Biochemist: The target is an IrrE N-terminal-like domain-containing protein from Oerskovia: MSDHRAWLTSAGLDRARSIDEARGIVATRRGRPVDVVDGPLGEGVSGMWLSMPDGEKVIVSSEAALSPRHRQHIIAHELVHILDACDDPTAPPPGPQRRNRYEDPVEHRAESLASELMMSIEATGGVAHRLAGMERYR

The starting antibody Fv, numbered sequentially along each chain, is: VH: EVQLVESGGGVVQPGGSLRLSCAVSGFTVSYYDMHWVRQAPGKGLDWVSLIGYGGGNKYYADSVKGRFTISRDSSKNSLYLQMNSLRTEDTALYYCAKDPEYGSYRFFGRFDIWGQGTMVTVSS VL: DIQMTQSPSSLSASVGDRVTITCRASQSILAFLNWYQQKPGKAPKLLIYVAWLSESGVPSRFSGSGSGTDFTLTISSLQPEDFATYYCQQGYSAPVTFGPGTKVDIK

The predicted pose of the binder on its target:
């Protein structure tokens, strides 16, 4: 993974305008629903992915999310893990996302790609907001 | 239609051997972590072993290490527990159980589906 | 190994009562705690996972709370079908360990 932009394009995420759109794209690739739930996970855990019989759950720690954008970033991190499980079903699944735990190469990669996805969403969403704002000035 | 059906229990003497089977229907056995959990009559639940998704890493409770071997056969969609050098304290109802997590070594044993169990009695 | 304890070991309650069962881990297990219900002659049934998430089909009167070392299962209005033994179980690290169980009887 030497090019984060190439990863976004191959995953079909380069045109997602929101984290919810990204979630939907990942759900399509996974072939199962992907739902987001907020709740406590304990000290030092920001997010978690659980695979359920009826779909995937992404849990965001109600104790850790500092802002709506931070919540979106936590979700993006778990979406990377779900996509990786689609591409390599023999890879061991990751542990829970921990605040400030990027020494693990798998978690470091997921954090880097999540940052790239968030930047792409903000750029795509910012264009949409700017166009909508221009229409109002008429 | 998801079902786990254990078999192979019985009465054996101490030092004997048994092979338990768990026939799986409704899902592919190799796609999930699969576990054995036992319950002695009138007692609580006691985790025995797991075989992991994919590469099939195997884990055992200390009380059974070196005596029990977990395995699976994807062509028969079945899970097995080979029990050797059985002791009276191994007397229990043995359940197989499904863990929906894909090979997580950091989150073991969320058992969403259980079989009805097969009884193993080790007595002289 | 992570030891799990439960309190009380047994209780008697009337239909409609609020029942609270506690579970303690010997070290932090974050939120990786599950609750099971077991009726005589039956396999355990998963009720709650990740300390507070309900399994599909579980009545809303069952709820879980806690993280770290201290956890609670609450039955808000006990029903006749809820008389059973309840087990907590940590899934944080191997070996997987269960609490000793709490038996809930009708009074």
């Amino acid at each position: 993974m030497s090019d984060h932009r190439a990863w976004l394009t191959s995953a079909g995420l380069d045109r997602a305008r929101s984290i919810d759109e990204a979630r939907g794209i990942v759900a399509t690739r996974r072939g199962r629903p992907v739902d987001v739930v907020d709740g406590p996970l304990g000290e030092g855990v920001s997010g978690m992915w659980l695979s359920m019989p009826d779909g995937e759950k992404v849990i965001v720690s109600s104790e850790a999310a500092l802002s709506p954008r931070h919540r979106q970033h936590i979700i993006a991190h778990e979406l990377v893990h779900i996509l990786d499980a689609c591409d390599d079903p023999t890879a061991p699944p990751p542990g829970p996302q921990r605040r400030n735990r990027y020494e693990d190469p798998v978690e470091h990669r997921a954090e880097s790609l999540a940052s790239e996805l968030m930047m792409s969403i903000e750029a795509t969403g910012g264009v949409a907001h700017r166009l909508a704002g221009m229409e109002r000035y008429r | 239609e998801v079902q786990l059906v254990e078999s192979g229990g019985g009465v054996v003497q101490p030092g004997g051997s048994l092979r338990l089977s768990c026939a799986v229907s409704g899902f592919t056995v190799s796609y999930y972590d699969m576990h054995w959990v036992r319950q002695a009559p009138g007692k609580g639940l006691d985790w025995v072993s797991l075989i992991g998704y994919g590469g099939g890493n195997k884990y055992y409770a200390d009380s059974v290490k070196g005596r029990f071997t977990i395995s699976r056969d994807s062509s028969k969609n079945s899970l097995y527990l080979q029990m050797n050098s059985l002791r009276t304290e191994d007397t229990a109802l043995y359940y197989c159980a499904k863990d929906p997590e894909y090979g997580s070594y950091r989150f073991f044993g969320r058992f969403d589906i259980w079989g009805q169990g097969t009884m193993v009695t080790v007595s002289s | 190994d992570i030891q799990m304890t439960q309190s009380p070991s047994s209780l008697s309650a009337s239909v409609g009562d609020r029942v609270t069962i506690t579970c303690r881990a010997s070290q932090s297990i974050l939120a990786f705690l599950n609750w099971y219900q077991q009726k005589p002659g039956k396999a355990p049934k998963l009720l709650i996972y990740v300390a507070w998430l309900s399994e599909s089909g579980v009545p809303s009167r069952f709820s879980g709370s806690g993280s770290g070392t201290d956890f609670t299962l609450t039955i808000s209005s006990l029903q006749p079908e809820d008389f059973a033994t309840y087990y907590c179980q940590q899934g944080y690290s191997a070996p997987v360990t269960f609490g000793p169980g709490t038996k809930v009887d009708i009074k």

Structural biologist: All the structures and binding outcomes here are computed, not measured.

Biochemist: The first round takes light phenylalanine 32 to glutamine and light leucine 53 to tyrosine. Phe32 rests against target Met48 and Pro96, and Leu53 against target Ile59. Weaker or stronger?

Structural biologist: Much weaker, the prediction says, so the starting design remains our template. The variant has no reliable placement. Both mutations add polarity at hydrophobic contacts, which may hurt, but their effects can't be separated.

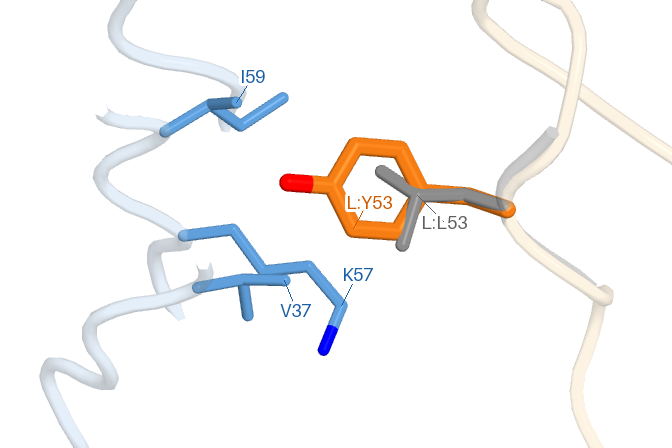
Light leucine 53 to tyrosine, overlaid on the template's pose near target Val37, Lys57 and Ile59, with the old side chain gray, the new one orange and the target blue. These views use one predicted model apiece and draw its polar contacts as dashes; a bond that most other predictions lack is treated as absent in the text.

Biochemist: What's the verdict on heavy glycine 103 to alanine? This CDR-H3 glycine has no consistent target contact.

Structural biologist: Neutral. Predicted binding is about the same, so the template stays. Alanine only grazes target Pro92 and Pro93, apparently too lightly to matter.

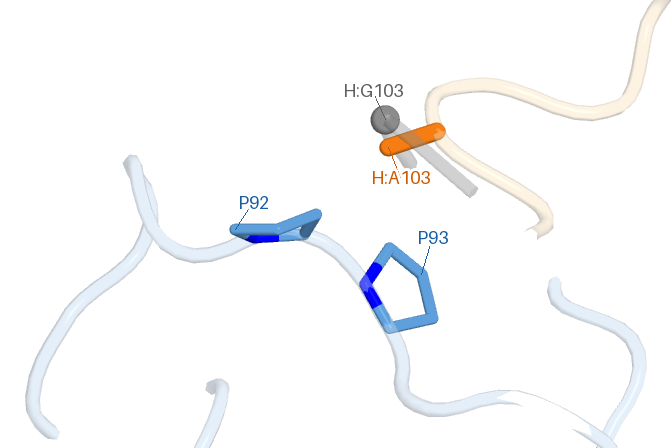
Heavy glycine 103 to alanine, with target Pro92 and Pro93.

Biochemist: Next come heavy proline 100 to alanine and light tryptophan 52 to phenylalanine. Pro100 brushes target Ser51 and Pro53. Trp52 covers target Val37 through Pro40 plus Ile59, and hydrogen-bonds to Pro40's backbone. Does this undermine the template?

Structural biologist: No, it keeps pace in the prediction, and the template stands. Ala100 still brushes target Ser51. Phe52 lacks the hydrogen bond but lies against target Gly39 and Pro40, so a smaller aromatic ring may suffice.

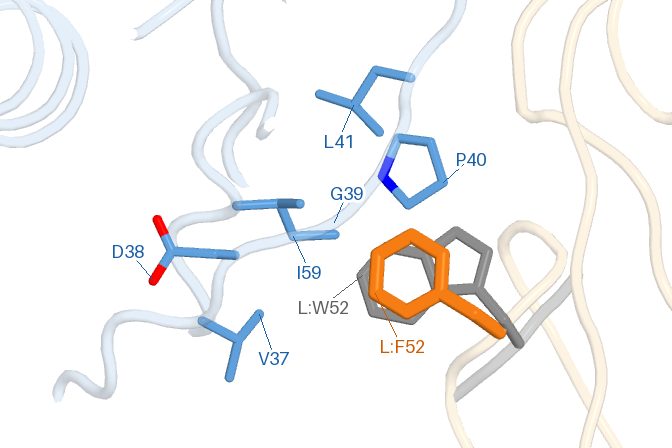
Light tryptophan 52 to phenylalanine, with target Val37 through Leu41 and Ile59.

Biochemist: Judge heavy tyrosine 53 to tryptophan with light alanine 31 to methionine. Tyr53 skims target Ala91, while Ala31 nestles against target Leu41, their backbones hydrogen-bonded. Does binding drop?

Structural biologist: Yes, predicted binding drops, and we keep the template. No dependable pose emerges. Methionine may crowd that close backbone pairing, though the tryptophan could also contribute.

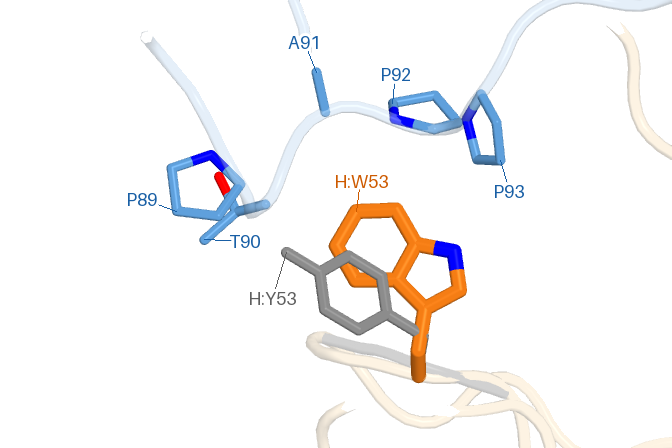
Heavy tyrosine 53 to tryptophan, overlaid on the template's pose beside target Pro89 through Pro93.

Biochemist: Take the same sites, by target Ala91 and Leu41. With heavy tyrosine 53 to valine and light alanine 31 to phenylalanine, would the complex be more or less stable?

Structural biologist: Less stable, as modelled, so neither is kept. The pose is again uncertain. Both pairs enlarge light Ala31, which makes crowding there a suspect, but both also remove heavy Tyr53.

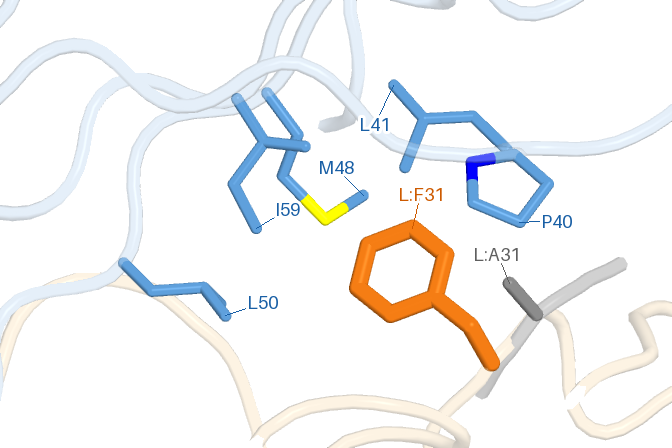
Light alanine 31 to phenylalanine, near target Pro40, Leu41, Met48, Leu50 and Ile59.

Biochemist: Now heavy phenylalanine 107 to histidine and light leucine 53 to valine. Phe107 leans on target Leu50, and Leu53 on target Ile59. Frankly, is this bad news for binding?

Structural biologist: Yes, binding is expected to suffer, and the template stays. There's no trustworthy pose to inspect. Histidine is more polar and valine shorter, so either could weaken a hydrophobic contact.

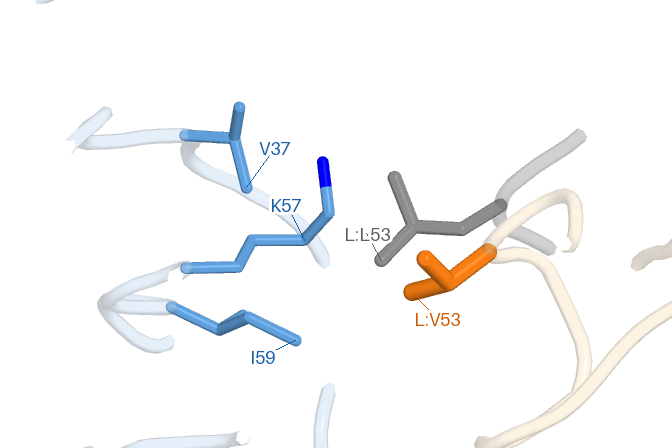
Light leucine 53 to valine, near target Val37, Lys57 and Ile59.

Biochemist: Heavy Ser104 lightly touches target Pro93. With heavy serine 104 to glycine, is the binder weaker or stronger?

Structural biologist: Neither, by the prediction, so we keep serine. Glycine makes no regular target contact, suggesting the serine side chain contributes little in this template.

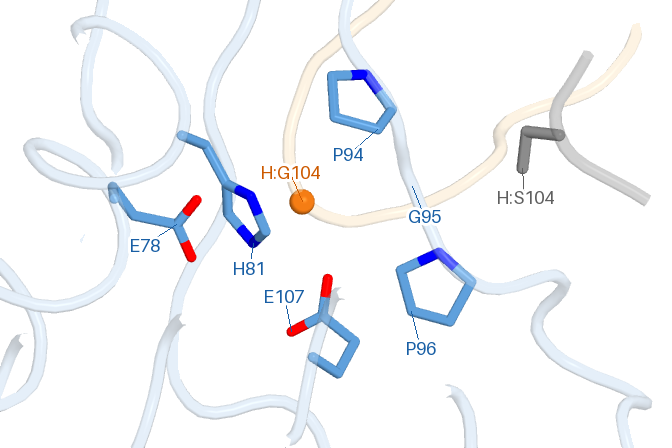
Heavy serine 104 to glycine, with the template overlaid on the new pose near target Glu78, His81, Pro94 through Pro96 and Glu107.

Biochemist: And the verdict on heavy phenylalanine 108 to tyrosine? This CDR-H3 residue has no lasting contact with the target.

Structural biologist: Favourable: predicted binding improves, and Tyr108 enters the template. It has no lasting contact either, so the interface doesn't explain the gain. Perhaps the hydroxyl helps support the loop.

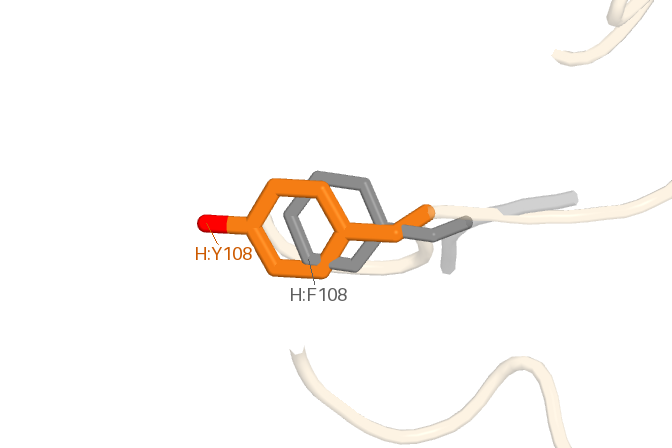
Heavy phenylalanine 108 to tyrosine, with no target residue close enough to draw.

Biochemist: Consider heavy serine 104 to tryptophan with light tryptophan 52 to valine. Ser104 now grazes target Trp49, Pro93 and Pro94. Trp52 still covers target Val37 through Pro40 and Ile59, with its hydrogen bond. Does the pair undermine the template?

Structural biologist: Yes, severely in the prediction, so both are dropped. The binder finds no convincing pose. Tryptophan may not fit where serine or glycine does, and valine lacks the flat face that tryptophan and phenylalanine share. Either could be responsible.

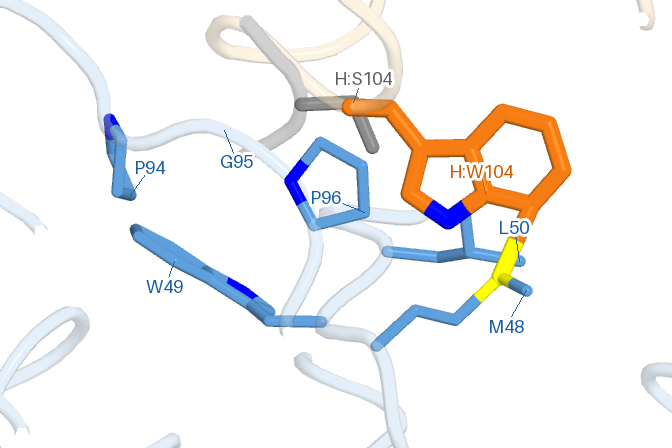
Heavy serine 104 to tryptophan, near target Met48 through Leu50 and Pro94 through Pro96.

Biochemist: Judge light alanine 31 to tryptophan alone, at the backbone pairing with target Leu41. Does binding drop?

Structural biologist: Yes, computed binding drops sharply, and alanine stays. The pose becomes unreliable, and this time a single mutation is responsible. Together with the methionine and phenylalanine variants, it suggests there's little room here.

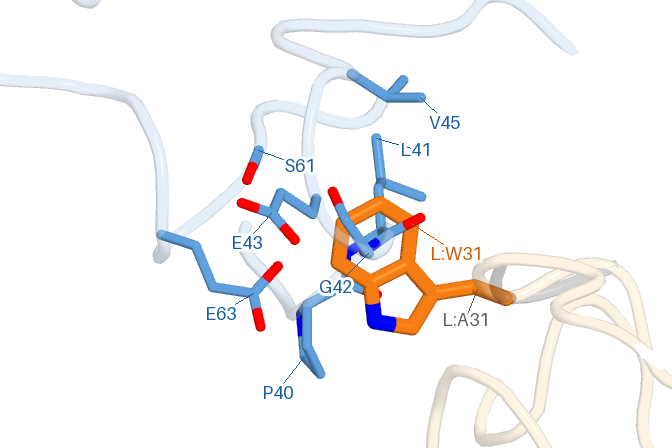
Light alanine 31 to tryptophan, overlaid on the template's pose near target Pro40 through Glu43 and Val45.

Biochemist: Next are heavy tyrosine 53 to asparagine and light leucine 30 to aspartate. Tyr53 now lies against target Pro92 and Pro93, while Leu30 skims target Leu41 through Glu43 and Val45. Is the complex more or less stable?

Structural biologist: More stable, as predicted, and both join the template. Asp30 settles against target Gly42 and Val45 and hydrogen-bonds to Gly44's backbone. Asn53 merely brushes target Pro93, and heavy Tyr102 loses contact with target Arg30. A polar group may suit that glycine-rich target loop, though the pair shares the credit.

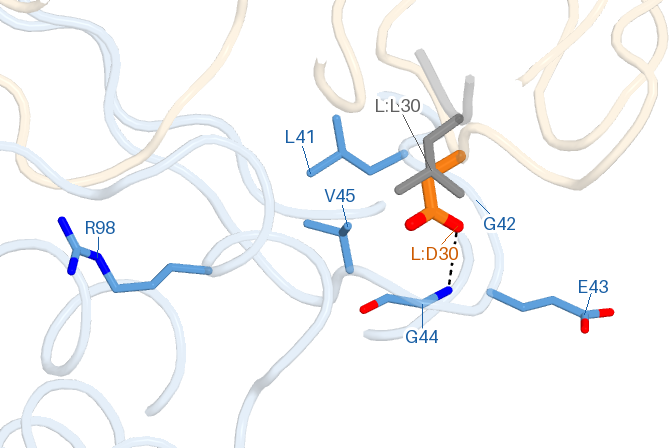
Light leucine 30 to aspartate, with target Leu41 through Val45 and Arg98.

Biochemist: Then heavy proline 100 to lysine and heavy glycine 103 to glutamate. Pro100 just reaches target Ser51, and Gly103 just reaches target Trp49. Is that bad news?

Structural biologist: Yes, modelled binding suffers, so the template holds. Lys100 grazes target Leu50 and Ser51, and Glu103 presses against Leu50. Alanine is tolerated at each site, so added bulk or charge beside this hydrophobic strand may be the cost.

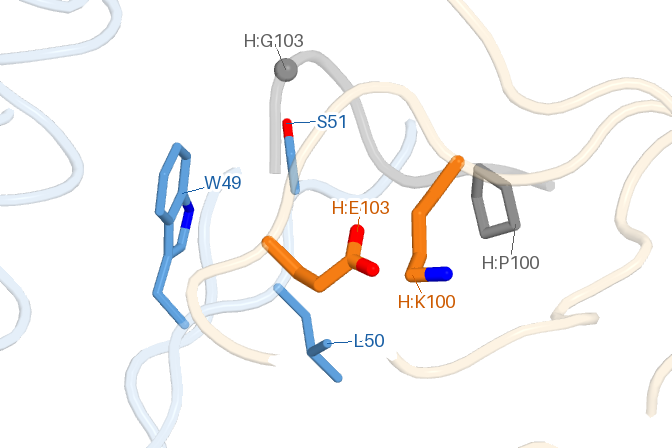
Heavy proline 100 to lysine and glycine 103 to glutamate, with the template overlaid on the new pose near target Trp49, Leu50 and Ser51.

Biochemist: How about heavy asparagine 53 to arginine with light glutamate 55 to threonine? Asn53 brushes target Pro93, and Glu55 has no persistent contact. Weaker or stronger?

Structural biologist: Stronger in the prediction, and both are carried forward. Arg53 hydrogen-bonds to target Ala91's backbone, Thr55 skims target Met52, and light Asp30 loses contact with target Val45. Arginine's reach may help, as may removing a charge near methionine, but neither is tested alone.

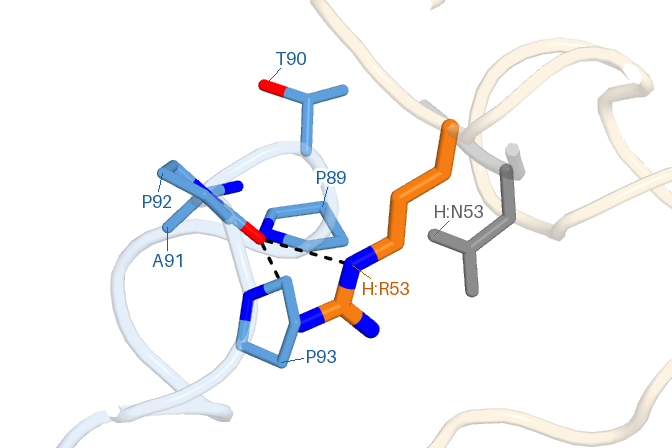
Heavy asparagine 53 to arginine, beside target Pro89 through Pro93.

Biochemist: What's the verdict on heavy glycine 103 to valine with light tyrosine 49 to phenylalanine? Gly103 now grazes target Trp49 through Ser51, Pro93 and Pro94. Tyr49, in the framework, rests on target Leu50 and Met52.

Structural biologist: Unfavourable, with weaker predicted binding, so neither is kept. Val103 meets target Trp49 and His81, while Phe49 retains only Met52. Heavy Phe107 gains target Met48, and light Leu53 gains target Met52. However, heavy Arg53 loses its hydrogen bond, heavy Asp112 leaves target Pro53, and light Val50 leaves target Ile59. Either mutation might be shifting the whole fit.

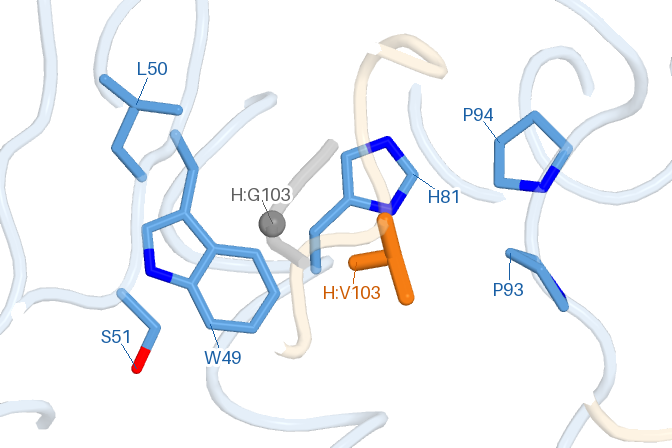
Heavy glycine 103 to valine, near target Trp49 through Ser51, His81, Pro93 and Pro94.

Biochemist: Which design comes out best overall?

Structural biologist: The template carrying heavy Arg53 and Tyr108 with light Asp30 and Thr55. It has a confidently modelled interface and is predicted to bind far better than the start: VH: EVQLVESGGGVVQPGGSLRLSCAVSGFTVSYYDMHWVRQAPGKGLDWVSLIGRGGGNKYYADSVKGRFTISRDSSKNSLYLQMNSLRTEDTALYYCAKDPEYGSYRFYGRFDIWGQGTMVTVSS VL: DIQMTQSPSSLSASVGDRVTITCRASQSIDAFLNWYQQKPGKAPKLLIYVAWLSTSGVPSRFSGSGSGTDFTLTISSLQPEDFATYYCQQGYSAPVTFGPGTKVDIK

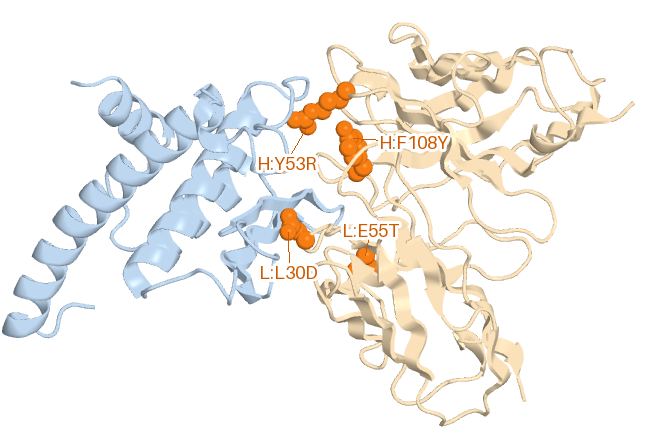
The whole final complex, with the target pale blue, the binder pale orange and the side chains that differ from the start as orange spheres.

Biochemist: So what does this target want from a binder?

Structural biologist: The predictions favour hydrophobic cover for target Met48, Leu50, Met52 and Ile59, supplied by heavy Phe107 and light Phe32, Tyr49, Val50 and Leu53. They also favour an aromatic at light 52, over target Gly39 and Pro40, and a small residue at light 31, beside target Leu41.

Polar contacts surround that patch. In the final model, heavy Tyr102 and Ser104 pair backbones with target Ser51 and Trp49, and heavy Arg53 reaches target Ala91's backbone. Salt bridges join heavy Glu101 to target Arg30 and light Asp30 to target Arg98. Tyrosine is preferred at heavy 108, even without direct contact.

The clearest thing to avoid is bulk at light 31. More tentatively, since the evidence comes from paired mutations, the predictions favour keeping heavy 100, 103 and 104 small and uncharged, and not shortening or adding polarity to the hydrophobic contacts.